Target, a bacterial clan AA aspartic protease: MGLTYAELKIENLFNNRSLQISALVDSGSVFMTIPEHIAAQLGFDSEEASTREVVLANAHRAVVPMVGPVRVWFGGRYCDLSALVLGDEPLLGAVPMEMMDLVRSPATQNLSVNPASPYIPVALTK

Starting design, an 80-residue minibinder: SRYLTPEVAQEKREQIQFIADYLRDPGVSEENYKNILSGMASYIKDMDNPEVKEELLAIIFSVLEESPKEIREEILRMLN

Folding the sequences together gives this model.
Amino acid sequence: MGLTYAELKIENLFNNRSLQISALVDSGSVFMTIPEHIAAQLGFDSEEASTREVVLANAHRAVVPMVGPVRVWFGGRYCDLSALVLGDEPLLGAVPMEMMDLVRSPATQNLSVNPASPYIPVALTK
Amino acid sequence: SRYLTPEVAQEKREQIQFIADYLRDPGVSEENYKNILSGMASYIKDMDNPEVKEELLAIIFSVLEESPKEIREEILRMLN
């Protein structure tokens, strides 16, 4: 029905470049995806990246670059994963949402950290 | 909507394998190595589907065979 956007920080773990991005929340997709210009700004070389064959929403198949790892932050949570280089806007799919334990409110359509999550949100507080 | 399909299960395996391959890069800092491996372990531990979980555990165990002993022991503790 309505569109939900998440404000994320996305970080290339090889060179520590980061960007603030607005990503379309799409629980019907499994992937994290970013456009080519975002991948380039993060310092990924899409021409040297490995590729993946994916099935698009229109049922066509495409072979797209896969870059990463990226660190994706929402609130005080983060996850590390690969991103597909595809499309004209960033897309936050189900796998990164699960890794960060995020939920979409049925009432507001807003993305938030699952309120049932423990107060120790990241394993990396050393 | 949360039902695990073979396509979703395959994607989860490929994501974990991609990160596992990255951890073998000699340019990875010790801090990033530990932090990434811990996040991977936490994700796998919280997985509900036992067949997918077992597949992902096999991947992380292959990384742990090459890990420093102290890191391996810490990660194995997290997975229990």
């Amino acid at each position: 029905m309505g569109l939900t956007y998440a404000e994320l920080k996305i970080e290339n773990l090889f060179n520590n470049r980061s960007l603030q991005i607005s990503a379309l929340v799409d629980s019907g997709s499994v992937f994290m995806t970013i456009p080519e210009h975002i991948a380039a700004q993060l310092g990924f070389d899409s021409e040297e990246a490995s590729t993946r064959e994916v099935v698009l929403a229109n049922a066509h198949r495409a072979v797209v670059p896969m870059v990463g790892p990226v660190r994706v932050w929402f609130g005080g949570r983060y996850c590390d994963l690969s991103a597909l280089v595809l499309g004209d806007e960033p897309l936050l799919g189900a796998v990164p949402m699960e890794m960060m334990d995020l939920v979409r409110s049925p009432a507001t359509q807003n993305l938030s950290v699952n309120p049932a999550s423990p107060y120790i949100p990241v394993a990396l507080t050393k | 909507s949360r039902y695990l399909t073979p396509e979703v299960a395959q994607e989860k395996r490929e994501q974990i394998q991609f990160i596992a391959d990255y951890l073998r890069d000699p340019g990875v800092s010790e801090e990033n190595y530990k932090n990434i491996l811990s996040g991977m372990a936490s994700y796998i531990k919280d997985m509900d589907n036992p067949e997918v979980k077992e597949e992902l555990l096999a991947i992380i165990f292959s990384v742990l065979e090459e890990s420093p002993k102290e890191i391996r022991e810490e990660i194995l503790r997290m997975l229990n």

The binder meets the target with its first two helices. In helix 1, Glu11 and Glu14 pair with target Arg52, Lys12 pairs with target Glu98, and Gln15 hydrogen-bonds to target Ser82. Binder Phe18, Ile19 and Tyr22 cover a surface that includes target Phe14, Pro69 and Leu81, while helix 2 reaches target Leu13 and Met99.

Every structure and binding effect here is computed, not measured. Each trial mutates the incumbent, the best binder so far, and is compared with it.

## Trial 1: position 16

In the isoleucine 16 to tyrosine variant, predicted recognition of the target is far poorer than in the starting design. Binder Ile16 has no stable contact with the target, and the variant cannot be placed reliably. No lost contact explains this, though the larger ring may disturb the binder's own packing.

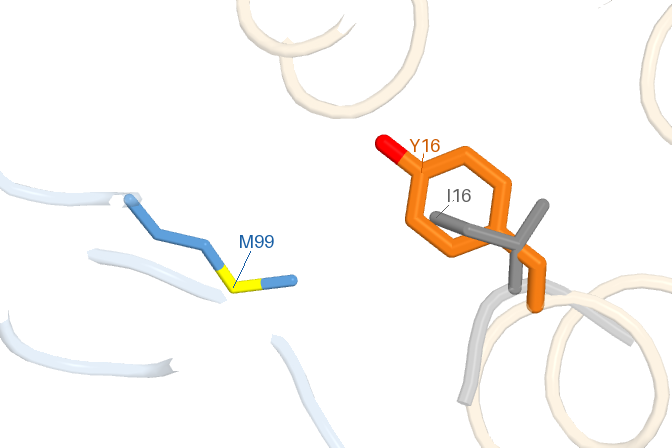
Isoleucine 16 (gray) to tyrosine (orange), overlaid on the earlier pose, with target Met99 (blue). Here and below, any dashes link polar atoms that lie close in one sampled model; the text follows the consensus of the predictions, so the two can differ.

## Trial 2: position 36

The model suggests that isoleucine 36 to tryptophan leaves affinity far lower than before. Binder Ile36, in helix 2, rests against target Leu13, whereas tryptophan yields no dependable complex. The indole is probably too bulky for this part of the interface.

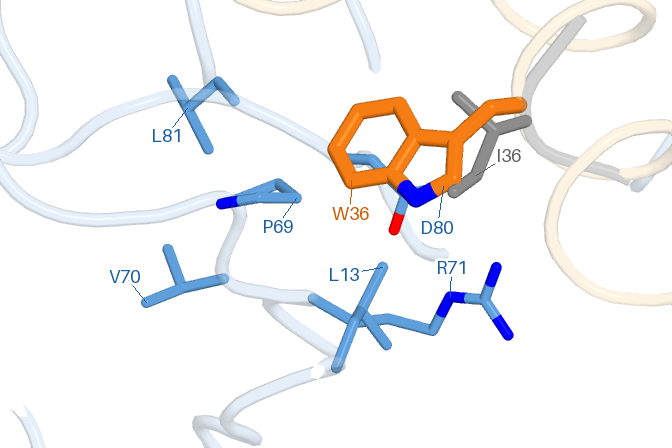
Isoleucine 36 to tryptophan, overlaid on the earlier pose, with target Leu13, Arg71 and Asp80.

## Trial 3: position 36

Mutating isoleucine 36 to threonine greatly increases predicted affinity. The residue trades its contact with target Leu13 for hydrogen bonds to target Arg71 and Asp80. Threonine is branched like isoleucine, but smaller and tipped with a hydroxyl, which plausibly suits these charged neighbours. Elsewhere, binder Phe18 gains contact with target Leu81, and binder Tyr22 bonds to the backbone of target Leu13. This variant becomes the incumbent.

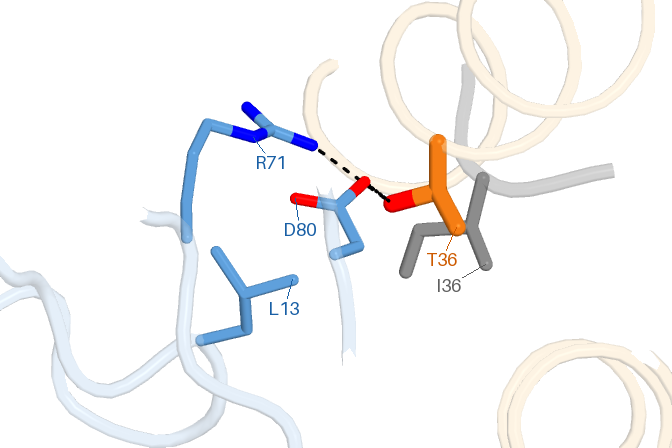
Isoleucine 36 to threonine, with target Leu13, Arg71 and Asp80.

## Trial 4: position 1

The expectation is that serine 1 to histidine weakens binding. At the binder's N-terminus, serine hydrogen-bonds to target Glu98, while histidine only grazes target Glu98, Asp101 and Val103. Those loose contacts seem not to repay the lost bond, and serine stays.

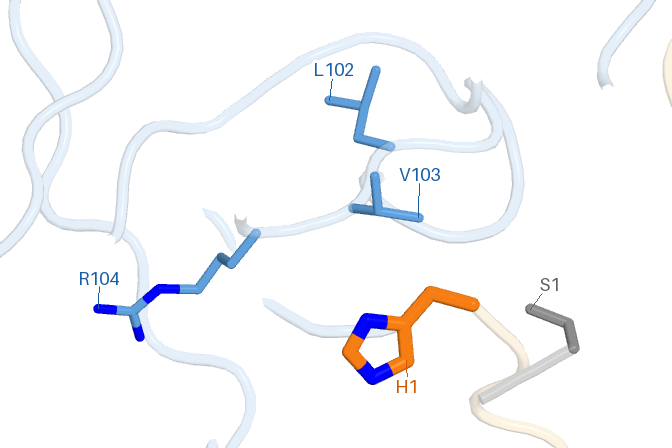
Serine 1 to histidine, with the old binder overlaid on the new pose beside target Leu102, Val103 and Arg104.

## Trial 5: position 15

The predicted change in binding for glutamine 15 to aspartate is a large decrease. Binder Gln15 lies against target Leu81 and hydrogen-bonds to both the backbone and side chain of target Ser82. The variant has no trustworthy placement. Aspartate is probably too short to make the same bonds, and its charge would be costly to bury.

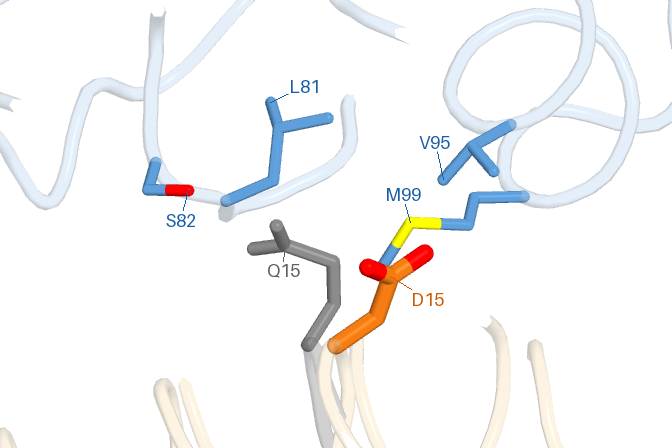
Glutamine 15 to aspartate, overlaid on the earlier pose, with target Leu81 and Ser82.

## Trial 6: position 46

The aspartate 46 to arginine mutant looks like an improvement in the prediction. Binder Asp46, in helix 2, touches target Pro118 but sits near the similarly negative target Asp101. Arginine instead lies against Asp101 and hydrogen-bonds to the backbone of target Glu98 and Met99. The new bonds and relieved repulsion appear to outweigh its closeness to positive target Arg77. Arg46 joins Thr36 in the incumbent.

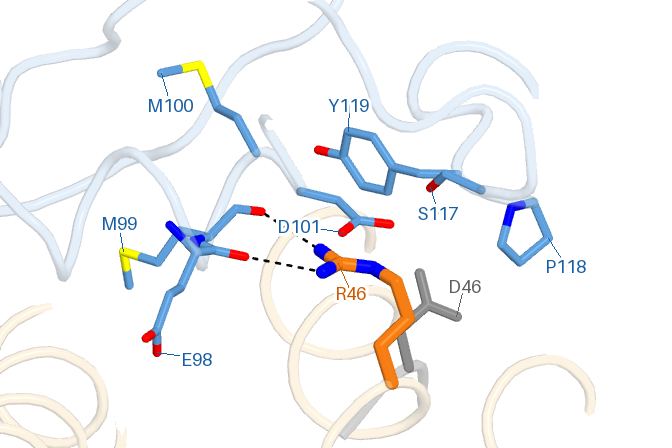
Aspartate 46 to arginine, with target Glu98, Met99, Asp101 and Pro118.

## Trial 7: positions 18, 22 and 36

With phenylalanine 18 to tyrosine, tyrosine 22 to asparagine and threonine 36 to glutamine, predicted recognition is far poorer than in the incumbent. The binder's original aromatic rings both touch target Pro69, and its Thr36 bonds to target Arg71 and Asp80. No reliable complex emerges with all three altered, and the loss cannot be assigned to any one mutation.

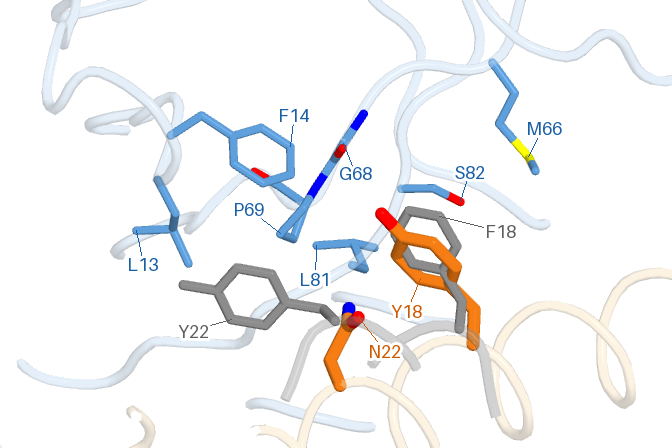
Phenylalanine 18 to tyrosine and tyrosine 22 to asparagine, with target Phe14, Pro69 and Leu81.

## Trial 8: positions 1, 7 and 22

The model suggests that serine 1 to valine, glutamate 7 to valine and tyrosine 22 to glutamate together leave affinity far lower. Binder positions 1 and 7 make little or no contact here, before or after. Binder Glu22 still meets target Phe14 and Pro69 but loses tyrosine's packing and hydrogen bond with target Leu13. A charge on this nonpolar patch is a likely cause, though the trial does not isolate it.

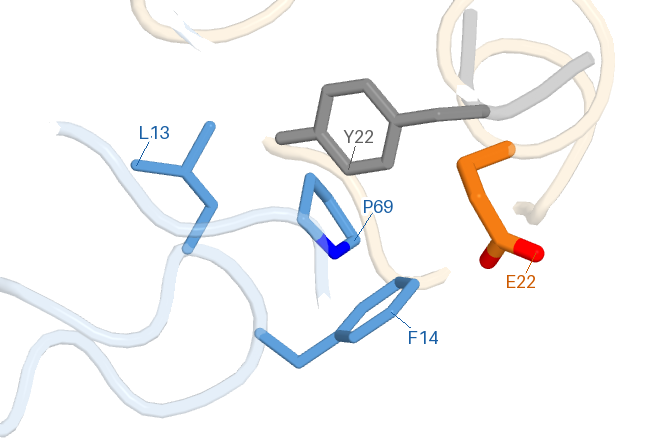
Tyrosine 22 to glutamate, with target Leu13, Phe14 and Pro69.

## Trial 9: position 32

Mutating asparagine 32 to glutamine sharply decreases predicted affinity. Binder Asn32, in helix 2, hydrogen-bonds to target Asn16 and the backbone of target Leu13. With glutamine, the binder's placement becomes uncertain. Both residues carry an amide, so the extra methylene probably pushes that group out of position.

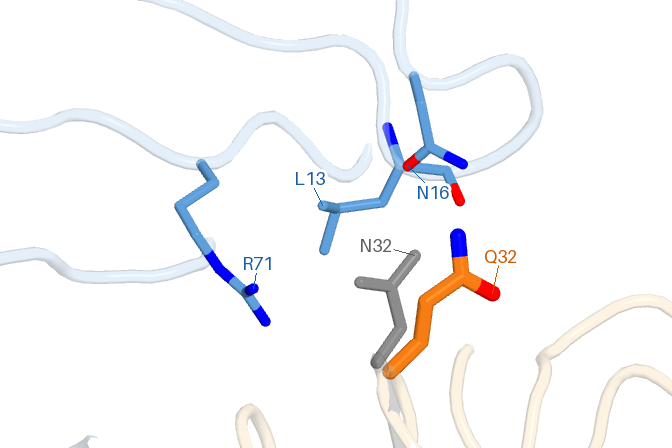
Asparagine 32 to glutamine, overlaid on the earlier pose, with target Leu13, Asn16 and Arg71.

## Trial 10: position 22

Tyrosine 22 to arginine is expected to weaken binding greatly. Like glutamate, arginine keeps contact with target Phe14 and Pro69 but lets go of target Leu13. Binder Phe18 also slips off target Pro69 and Leu81. This patch seems to prefer a flat aromatic ring to a flexible, charged chain.

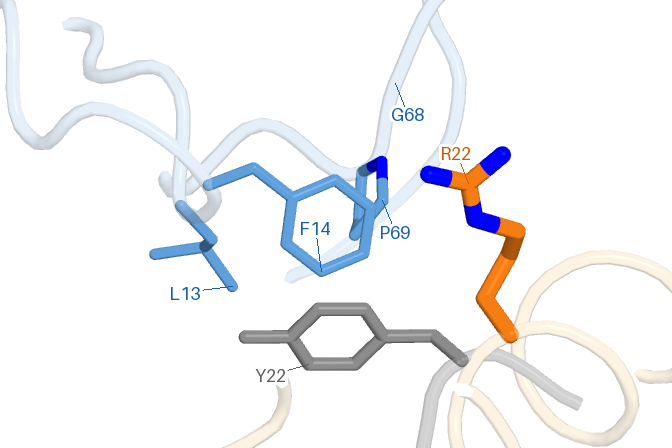
Tyrosine 22 to arginine, with target Leu13, Phe14 and Pro69.

## Trial 11: position 43

For tyrosine 43 to arginine, the computed effect on binding is a large decrease. Binder Tyr43, in helix 2, lies against target Glu98 and Met99. Arginine touches both and adds a salt bridge and a backbone hydrogen bond with Glu98, but the binder sits differently on the target. The ring may help hold an arrangement worth more than those new bonds.

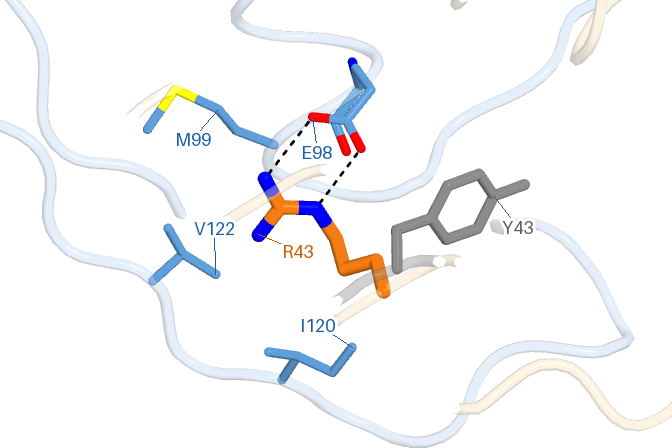
Tyrosine 43 to arginine, with the old binder overlaid on the new pose beside target Glu98 and Met99.

## Trial 12: position 25

The aspartate 25 to glycine mutant looks like a wash in the prediction. This binder loop residue loses its contact with target Phe14, and binder Tyr22 loses its hydrogen bond to target Leu13. Neither interaction appears essential. The incumbent stays.

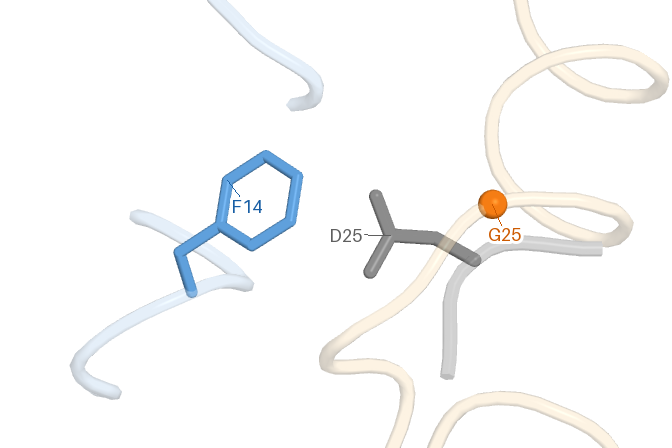
Aspartate 25 to glycine, with target Phe14.

## Trial 13: position 75

In the isoleucine 75 to valine variant, predicted recognition is about equal to the incumbent's. Binder Ile75, in helix 4, rests on target Leu124, which the shorter valine only brushes. That contact may be peripheral, or offset by a new hydrogen bond from binder Ser38 to the backbone of target Val122. Isoleucine is kept.

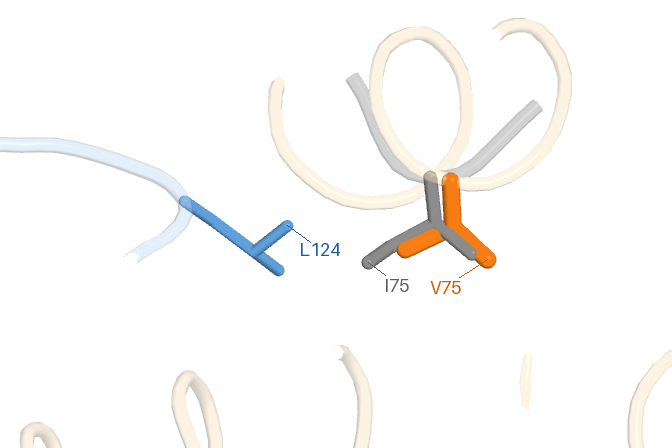
Isoleucine 75 to valine, with target Leu124.

## Trial 14: position 36

The model suggests that threonine 36 to tyrosine leaves affinity far lower than before. The bonds to target Arg71 and Asp80 vanish, and tyrosine merely skims target Leu81. The binder shifts, drawing its Phe18 and Ile19 off that leucine. As with tryptophan, size is the likely problem, and a hydroxyl on a long ring does not replace threonine's.

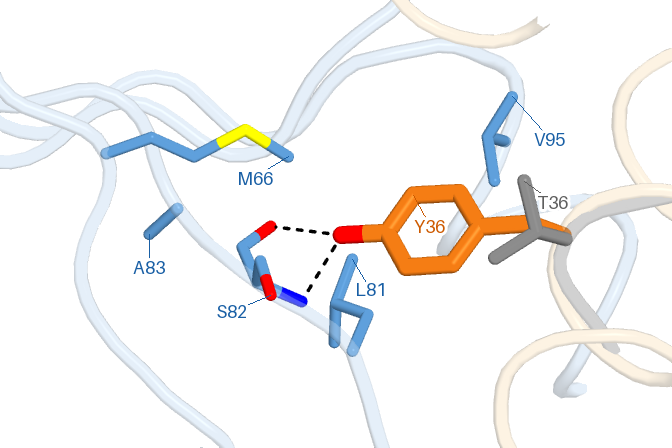
Threonine 36 to tyrosine, with the old binder overlaid on the new pose beside target Leu81 and Ser82.

## Trial 15: position 15

Mutating glutamine 15 to methionine greatly decreases predicted affinity. Methionine nestles against target Phe31, Leu81 and Ser82 but lacks glutamine's hydrogen bonds to Ser82. Together with the aspartate result, this suggests that the position needs both reach and an amide.

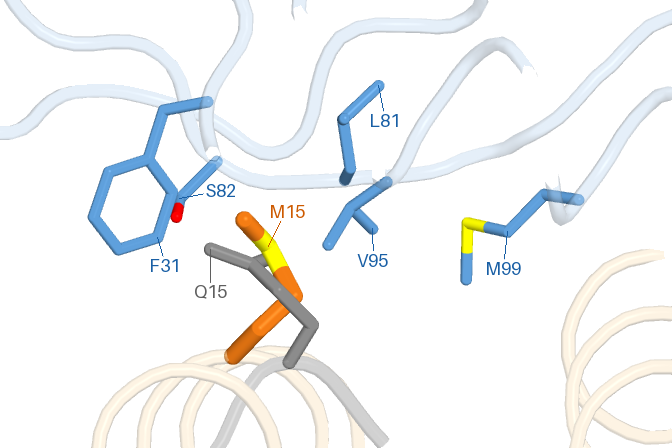
Glutamine 15 to methionine, with target Phe31, Leu81 and Ser82.

## Trial 16: positions 12, 19 and 25

Lysine 12 to threonine, isoleucine 19 to leucine and aspartate 25 to arginine are together expected to strengthen binding. Binder Thr12 gives up the salt bridge to target Glu98 and only grazes target Val95. Binder Leu19 keeps contact with target Asp80 but not Leu81, and binder Arg25 touches target Phe14 as aspartate does.

The new contacts lie at the binder's N-terminus: its Arg2 makes a backbone hydrogen bond to target Glu98 and touches target Val103, and its Tyr3 meets target Met97. Removing lysine may free Glu98 for this segment, but no single mutation can be credited. All three enter the incumbent.

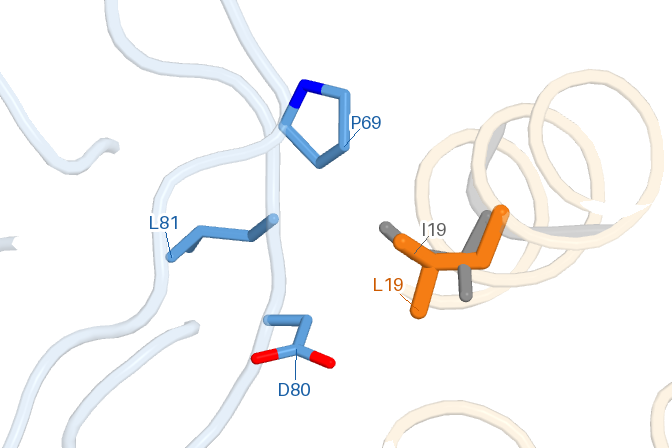
Isoleucine 19 to leucine, with target Pro69, Asp80 and Leu81.

## Trial 17: positions 3, 15 and 39

For tyrosine 3 to leucine, glutamine 15 to tryptophan and glycine 39 to methionine, the predicted change in binding is a large decrease. Binder Tyr3 lies among target Ser27, Ala94, Met97, Glu98 and Leu102. Leucine holds none of them, and binder Ser1 and Arg2 lose their bonds to Glu98.

Binder Trp15 swaps the bonds to target Ser82 for one to the backbone of target Asp80. Binder Met39 reaches target Tyr78, Cys79, Asp80 and Met99, where glycine hardly meets Tyr78. The added packing apparently cannot cover the losses, though the three effects are inseparable.

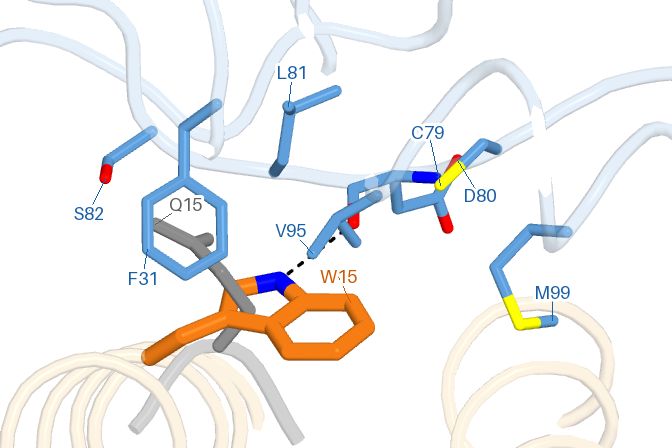
Glutamine 15 to tryptophan, with target Phe31, Asp80, Leu81 and Ser82.

## Trial 18: position 35

The asparagine 35 to tryptophan mutant looks about level with the incumbent in predicted binding. This helix 2 position keeps its backbone hydrogen bond to target Tyr78, while exchanging contact with target Leu124 for target Arg71, Trp73, Tyr78 and Ala123. There seems to be room for bulk, but the contacts do not explain why it brings no gain. Asparagine stays.

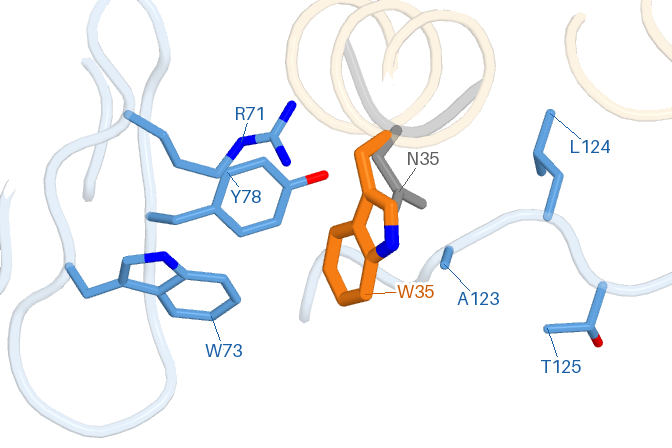
Asparagine 35 to tryptophan, with target Arg71, Trp73, Tyr78 and Leu124.

## What the target wants

The best design is the trial 16 variant, predicted to bind far better than the start. It carries lysine 12 to threonine, isoleucine 19 to leucine, aspartate 25 to arginine, isoleucine 36 to threonine and aspartate 46 to arginine.

Final sequence: SRYLTPEVAQETREQIQFLADYLRRPGVSEENYKNTLSGMASYIKRMDNPEVKEELLAIIFSVLEESPKEIREEILRMLN

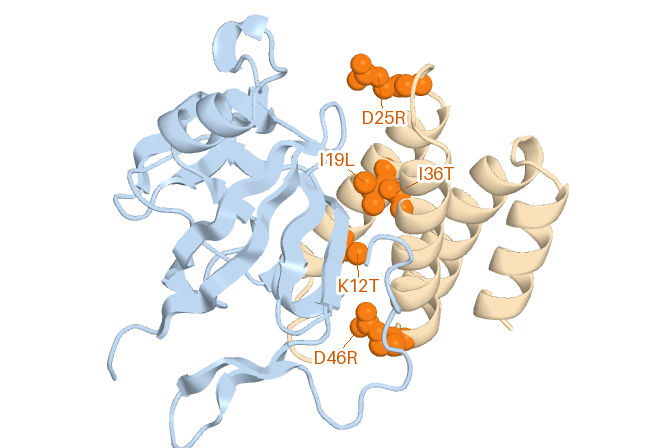
The final complex, with the target pale blue, the binder pale orange and side chains that differ from the start as orange spheres.

The predictions favor precisely sized polar side chains on the binder: threonine at 36 for target Arg71 and Asp80, glutamine at 15 for target Ser82, and asparagine at 32 for the backbone of target Leu13. At binder position 46, beside target Asp101, they prefer arginine to aspartate.

They also favor aromatic rings, with binder Tyr22 on target Leu13, Phe14 and Pro69, and binder Tyr43 on target Glu98 and Met99. Binder Tyr3 and Phe18 pack broadly, and binder Glu11 and Glu14 pair with target Arg52, though none of these is tested alone.

Binder positions 25, 35 and 75 tolerate the substitutions tried. The predictions argue against large rings at 36, arginine at 22 or 43, and lengthening or removing the amides at 32 and 15, respectively. Extra local contacts are no reason to accept a mutation that displaces the rest of the interface.